Target: HTH hxlR-type domain-containing protein

Target sequence: MKLWSANVGQPVGMCPVRGVLDKISDKWSMLLVMTLATGPKRFNQLRRDVPDISQKMLTQTLRDLQRDGMVSRQVFDTKPPSVEYRLTPLGESIILPFGHLIAWANEHLPTIDQARTEFDKAA

Starting binder: MSSRSRRPSREERQFFRHMVRLARKVERLLRNSRGMSRAQIERLRLVRAIAREYIRLFRRYFPNA

A model of the two together, with the target as the first chain:
Amino acid sequence: MKLWSANVGQPVGMCPVRGVLDKISDKWSMLLVMTLATGPKRFNQLRRDVPDISQKMLTQTLRDLQRDGMVSRQVFDTKPPSVEYRLTPLGESIILPFGHLIAWANEHLPTIDQARTEFDKAA
Amino acid sequence: MSSRSRRPSREERQFFRHMVRLARKVERLLRNSRGMSRAQIERLRLVRAIAREYIRLFRRYFPNA
């Protein structure tokens, strides 16, 4: 019997997939992932590597990446305590799919550009 | 509008500049890769390839930027 299919509307469970897709399109999330691929970094090192990001936005983006399991935050027992951010294995794994999307965009740029031109001309 | 008149937004210019900065940093790391594991080198090569691909895409779409 297929009672679950009769009772299910649009799946609410698309949230984790949607969350990953949102990370790929977020202007700061993938830049921070790729920056952390060069090694663990403290907050001020990230600010130096990505100088145009605001402190508020860097904090928020790091929290979002931690929430999705892509970045881990480690506290070292120093005086004062020091904090490092690093990619998890999950965070590393999204770099290749991101590169595939950019390669696809590069391959199809002439087609996309032509389609936009046709649309804008008709408007 | 022709491709010659397109201008990147501030955010597009910022992302591009960071990709250029990242590519340069990764290139330096790969030149000085003594003591890196094979996995680290492969990851850096992937990041370099992706940054270079984005830079190429940007320059094709914004040729006068």

All structures and binding effects described here are computed, not measured.

## Round 1

Q: Binder Ile50 touches the target's Met34, Ile95, Phe98 and Gly99, and binder Leu57 meets target Ala105, Asn106 and Leu109. What does Ile50Leu+Leu57Met do?

A: It is predicted to impair binding. Leu50 loses target Ile95, and Met57 keeps only target Asn106, suggesting a looser fit along the binder's second helix.

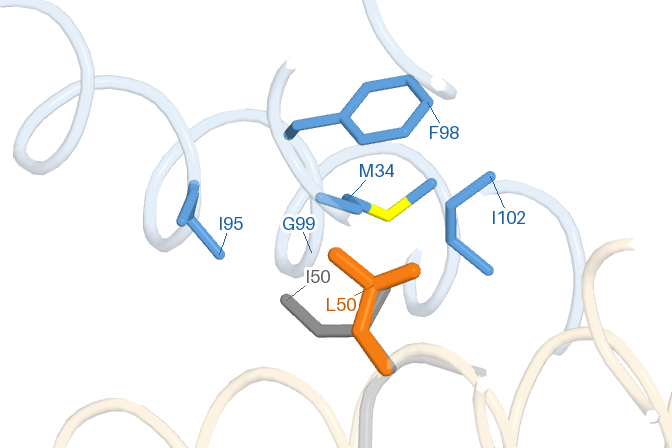
Ile50Leu near Met34, Ile95 and Phe98, with the old side chain gray, the new one orange and target residues blue. The close-ups each come from a single predicted structure, whose polar contacts are dashed; the description keeps to bonds found in a majority of the models.

## Round 2

Q: Binder Arg43 forms a salt bridge with the target's Glu92, while binder Leu46 rests against target Ile95 and Leu96. How does Arg43Tyr+Leu46Lys fare?

A: It is computed to be strongly unfavorable. Tyr43 hydrogen-bonds to the backbone of target Glu92 but cannot pair charges, and Lys46 loses target Ile95. Either the missing bridge or a charge beside nonpolar residues could be responsible.

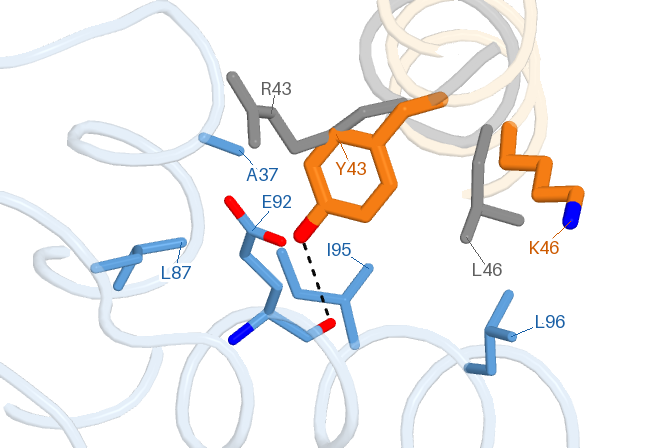
Arg43Tyr+Leu46Lys near target Ala37, Glu92, Ile95 and Leu96.

## Round 3

Q: Binder Ser3, in the opening loop, has no steady partner, and binder His18 touches the target's Trp28, Leu31, Val50 and Asp52. What follows from Ser3Pro+His18Asp?

A: Binding is predicted to improve, and this becomes the parent sequence. Pro3 meets target Asp113, and binder Met1 gains a backbone hydrogen bond to target Asp120. Asp18 lies along the target's Val50–Asp52 loop and hydrogen-bonds to its backbone. These anchors may outweigh repulsion from target Asp52.

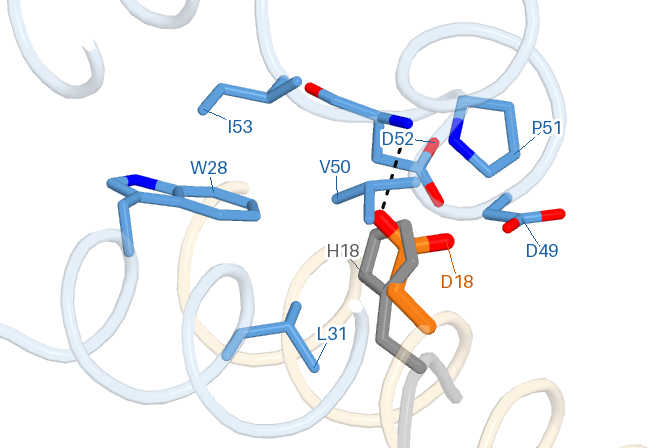
His18Asp near target Trp28, Leu31, Val50, Pro51 and Asp52.

## Round 4

Q: Binder Arg6 pairs with the target's Asp113, and binder Tyr54 leans on target Ile102. What about Arg6Lys+Tyr54Arg?

A: Predicted binding is greatly diminished. Neither new residue finds a steady partner, and binder Met1 and Pro3 lose their hold. Arginine probably suits the nonpolar patch poorly, though the lysine may also contribute.

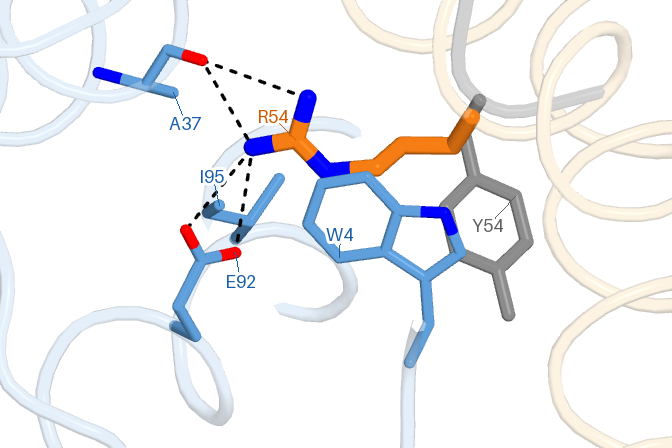
Tyr54Arg near target Trp4, Ala37, Glu92 and Ile95, with the parent overlaid on the variant's pose.

## Round 5

Q: Binder Gln14 touches the target's Asp52, and binder Leu57 contacts target Ala105 and Asn106. How does Gln14His+Leu57Ile compare with the parent sequence?

A: It is predicted to impair binding severely. His14 keeps its partner, but Ile57 loses target Ala105 and a backbone hydrogen bond to target Asn106. Methionine also lost that alanine contact, so leucine's shape may matter here.

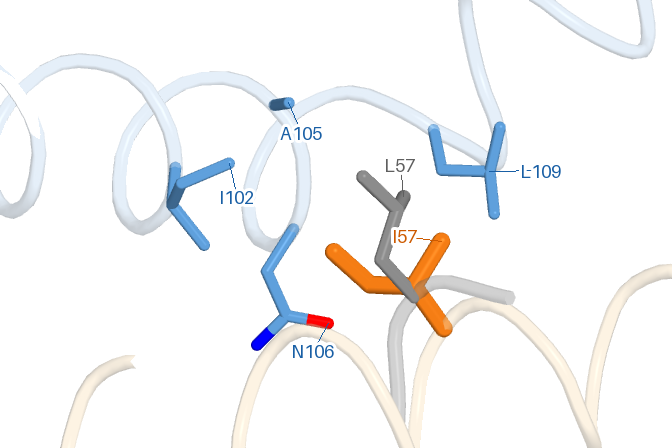
Leu57Ile near target Ile102, Ala105, Asn106 and Leu109.

## Round 6

Q: Binder Ala51 grazes the target's Met34, and binder Glu53 hydrogen-bonds to target Asn106. What is expected of Ala51Ile+Glu53Gln?

A: The pair is computed to be unfavorable. Ile51 has no steady contact. Gln53 touches target Ala103 but retains only the backbone bond to target Asn106, perhaps because an amide accepts hydrogen bonds less strongly than a carboxylate.

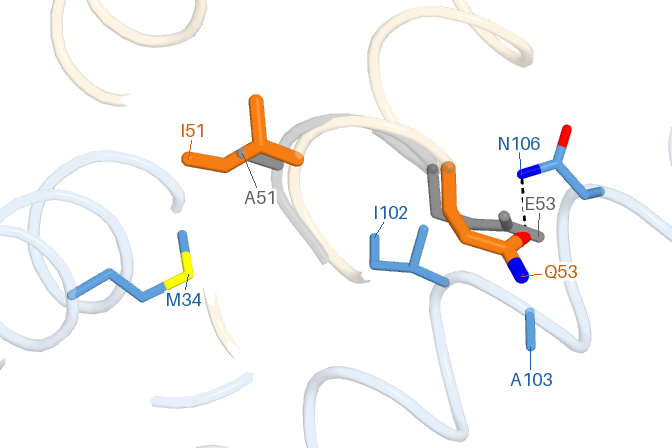
Ala51Ile+Glu53Gln near target Met34, Ile102, Ala103 and Asn106.

## Round 7

Q: Binder Arg6 bridges to the target's Asp113, and binder Leu44 sits against target Thr38. What does Arg6Lys+Leu44Lys do?

A: It is predicted to diminish binding sharply. The binder cannot be placed reliably, so contacts offer no explanation. Arg6Lys recurs from round 4, but neither round isolates it.

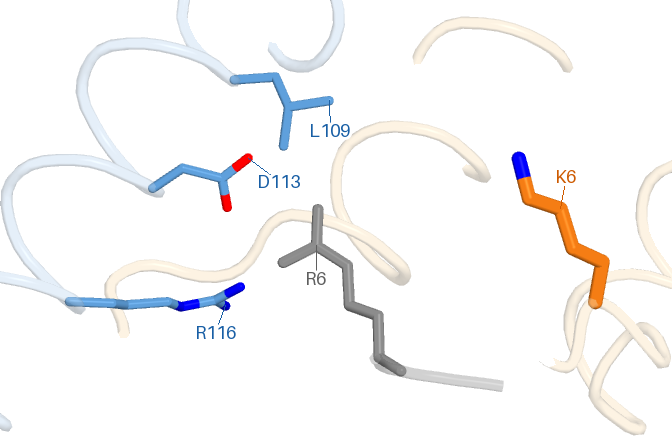
Arg6Lys near target Leu109, Asp113 and Arg116, with the variant overlaid on the parent's pose.

## Round 8

Q: In the first helix, binder Glu12 has no steady partner, and binder Gln14 touches the target's Asp52. How does Glu12Asp+Gln14Leu fare?

A: It is predicted to boost binding and becomes the parent sequence. Asp12 forms a salt bridge with target Lys27 as binder Glu11 loses its own, and Leu14 stays against target Asp52. The shorter acid may position its charge better, though either mutation could supply the gain.

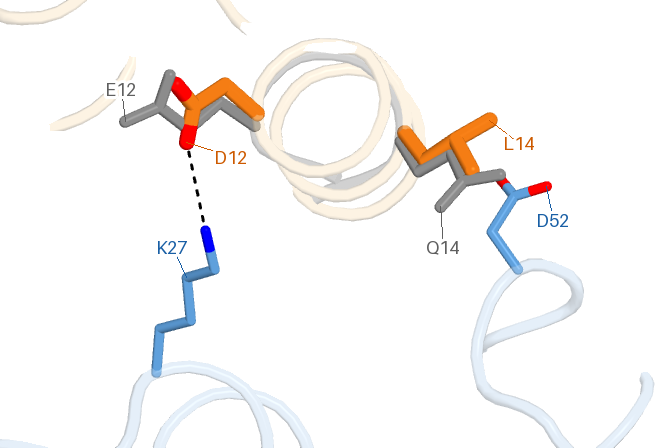
Glu12Asp+Gln14Leu near target Lys27 and Asp52.

## Round 9

Q: Binder Phe15 touches the target's Lys27, Trp28 and Leu31, and binder Ile50 meets target Met34, Ile95, Phe98 and Gly99. What follows from Phe15Val+Ile50Thr?

A: The result is computed to be favorable and becomes the parent sequence. Thr50 keeps isoleucine's partners, perhaps because it too branches next to the backbone, unlike leucine. Val15 gives up target Leu31, while binder Leu14, Leu22 and Glu53 gain target Trp28, Thr35 and Ile102, respectively. Smaller side chains may let the helices settle closer.

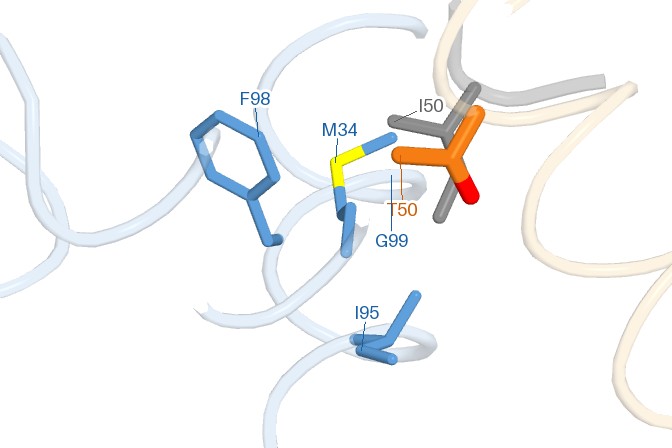
Ile50Thr near target Met34, Ile95, Phe98 and Gly99.

## Round 10

Q: Binder Asp18 holds the target's Val50–Asp52 loop, and binder Arg56 touches target Asn106. What about Asp18Tyr+Arg56His?

A: Binding is predicted to be heavily impaired. Tyr18 reaches target Leu31 and Thr35 but loses the hydrogen bond to the loop's backbone, and His56 only brushes target Asn106. Binder Met1 and Pro3 also let go, suggesting that the bulky ring shifts the binder.

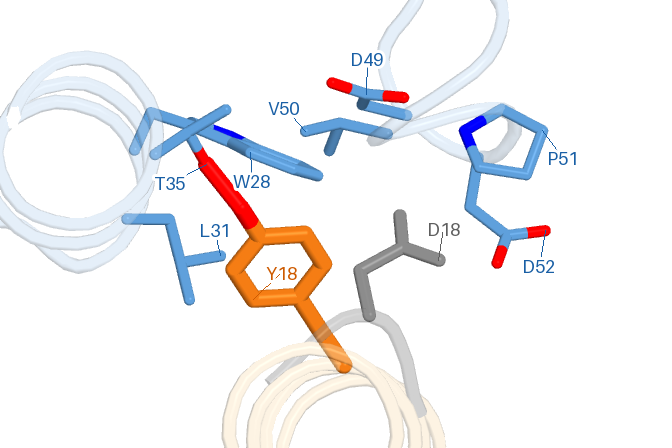
Asp18Tyr near target Leu31, Thr35, Val50, Pro51 and Asp52.

## Round 11

Q: Binder Arg43 pairs with the target's Glu92, and binder Tyr54 contacts target Phe98 and Ile102. What is expected of Arg43Glu+Tyr54Trp?

A: It is computed to be highly unfavorable, and no dependable binding arrangement emerges. Glu43 could repel target Glu92, and tryptophan could crowd its site, but there are no contacts to confirm either idea.

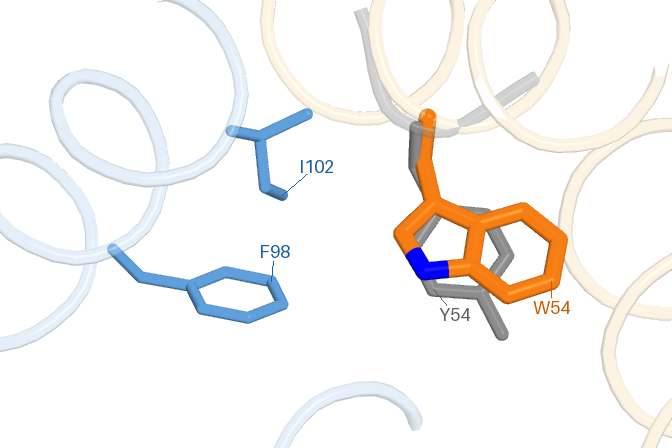
Tyr54Trp near target Phe98 and Ile102, with the variant overlaid on the parent's pose.

## Round 12

Q: Binder Arg21 lies against the target's Pro51, and binder Arg56 against target Asn106. What does Arg21His+Arg56His do?

A: Predicted binding is about unchanged, and the parent sequence stays. His21 moves to target Asp49, while His56 keeps target Asn106. Since Arg56His appears tolerated, Asp18Tyr probably caused the loss in round 10.

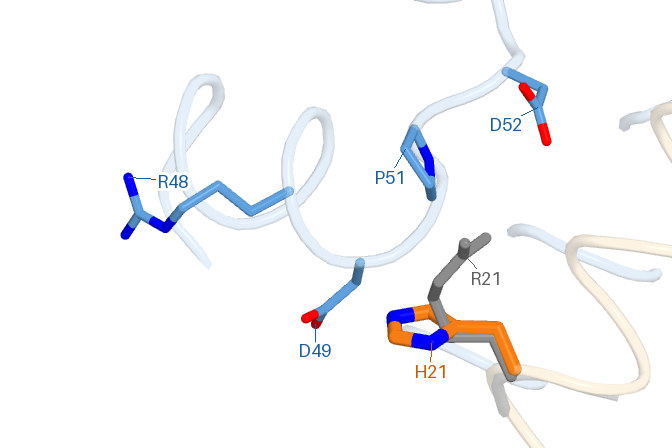
Arg21His near target Arg48, Asp49, Pro51 and Asp52.

## Round 13

Q: Binder Leu46 touches the target's Ile95 and Leu96, and binder Ala51 skims target Met34. How does Leu46Ile+Ala51Lys fare?

A: It is predicted to diminish binding. Ile46 keeps the same partners and Lys51 has no steady one, so the contacts do little to explain the decline.

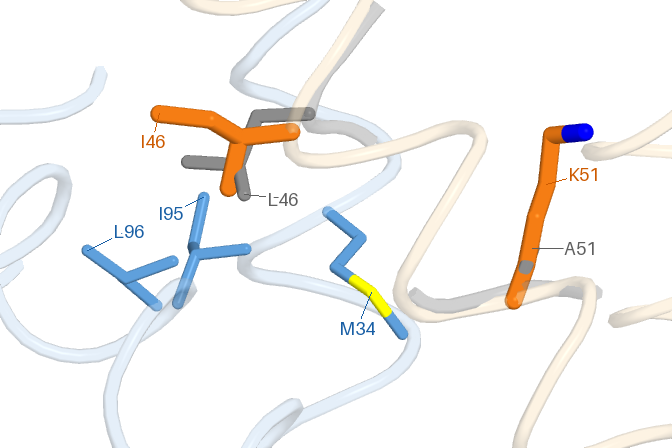
Leu46Ile+Ala51Lys near target Met34, Ile95 and Leu96.

## Round 14

Q: Binder Met19 rests on the target's Leu31 and Met34, and binder Lys25 bridges to target Asp49. What follows from Met19Lys+Lys25Arg?

A: The computed effect is strongly unfavorable. Neither new residue holds a steady contact, and binder Leu22 loses target Leu31 and Thr35. Since Arg25 preserves the charge, the likelier cause is Lys19 bringing one to a hydrophobic patch.

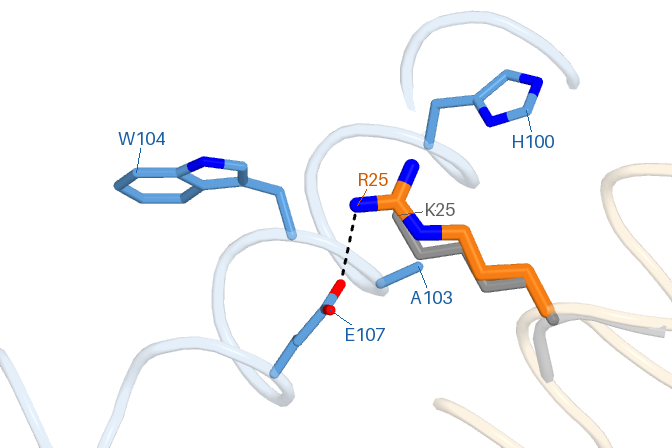
Lys25Arg near target His100, Ala103, Trp104 and Glu107, with the parent overlaid on the variant's pose.

## Round 15

Q: Binder Met1 makes a backbone hydrogen bond with the target's Asp120, and binder Leu14 touches target Trp28 and Asp52. What about Met1Leu+Leu14Met?

A: It is computed to be roughly neutral and is not carried forward. Those contacts persist, plausibly because the side chains are similar in size and hydrophobicity.

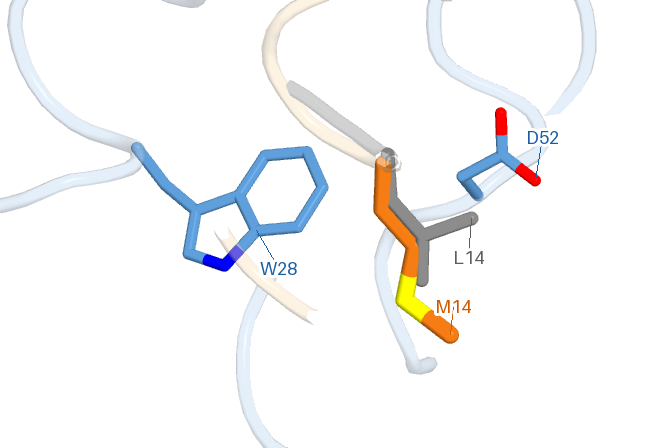
Leu14Met near target Trp28 and Asp52.

## Round 16

Q: Binder Arg17 forms a salt bridge with the target's Asp52, and binder Ala51 lightly touches target Met34. What does Arg17Asn+Ala51Glu do?

A: Predicted binding hardly changes, so the parent sequence remains. Asn17 only grazes target Asp52, and Glu51 has no steady partner. The bridge seems dispensable, and binder position 51 evidently need not be small.

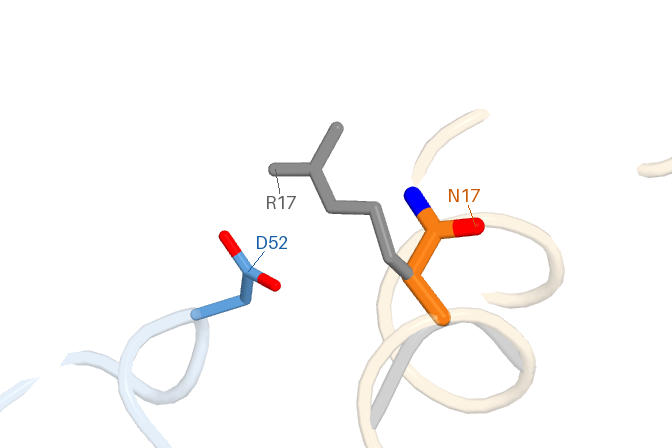
Arg17Asn near target Asp52.

## Round 17

Q: Binder Leu14 contacts the target's Trp28 and Asp52, and binder Asp18 grips the target's Val50–Asp52 loop. How does Leu14Tyr+Asp18Tyr fare?

A: It is predicted to impair binding greatly. Tyr14 hydrogen-bonds to the backbone of target Pro51, while Tyr18 abandons that loop for target Leu31 and Thr35. Binder Met1 and Pro3 detach as in round 10, again suggesting that Tyr18 displaces the binder despite its new hydrogen bonds.

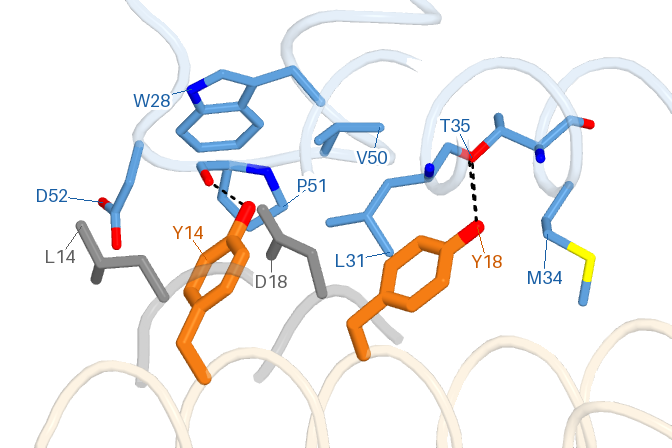
Leu14Tyr+Asp18Tyr near target Trp28, Leu31, Thr35, Pro51 and Asp52.

## What the predictions favor

The best design comes from round 9 and carries Ser3Pro+Glu12Asp+Gln14Leu+Phe15Val+His18Asp+Ile50Thr. It is predicted to bind far better than the starting binder, with a confidently modelled interface.

Final binder: MSPRSRRPSREDRLVFRDMVRLARKVERLLRNSRGMSRAQIERLRLVRATAREYIRLFRRYFPNA

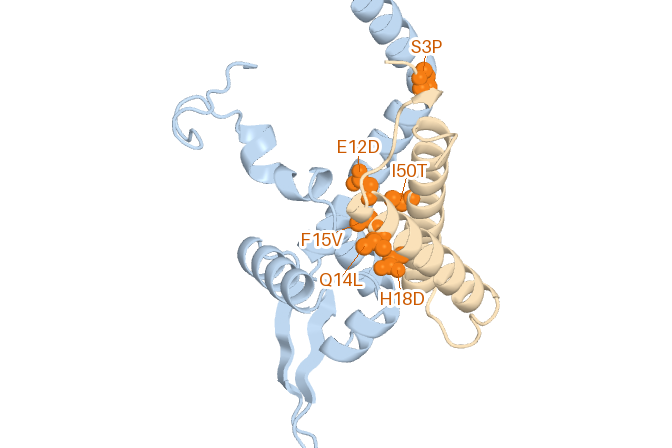
The final complex, with the target pale blue, the binder pale orange and side chains that differ from the start as orange spheres.

Because mutations came in pairs, preferences at single positions are inferences. The predictions favor a largely nonpolar center: binder Met19 and Leu22 against the target's Leu31 and Met34, and binder Leu46, Thr50, Tyr54 and Leu57 along the target helix from Ile95 to Asn106. Compact, branched side chains appear to suit binder positions 15 and 50, and leucine or methionine suits position 14.

Around that center, they favor matched polar groups: binder Arg6 with target Asp113, binder Glu11 and Asp12 with target Lys27, binder Asp18 with the backbone of target Asp52, binder Arg43 with target Glu92, and binder Glu53 with target Asn106. Binder positions 1, 17, 21 and 56 appear tolerant.

The predictions disfavor tyrosine at binder position 18, positive charges at nonpolar positions 19, 44, 46 and 54, and replacing binder Arg6, Arg43 or Leu57.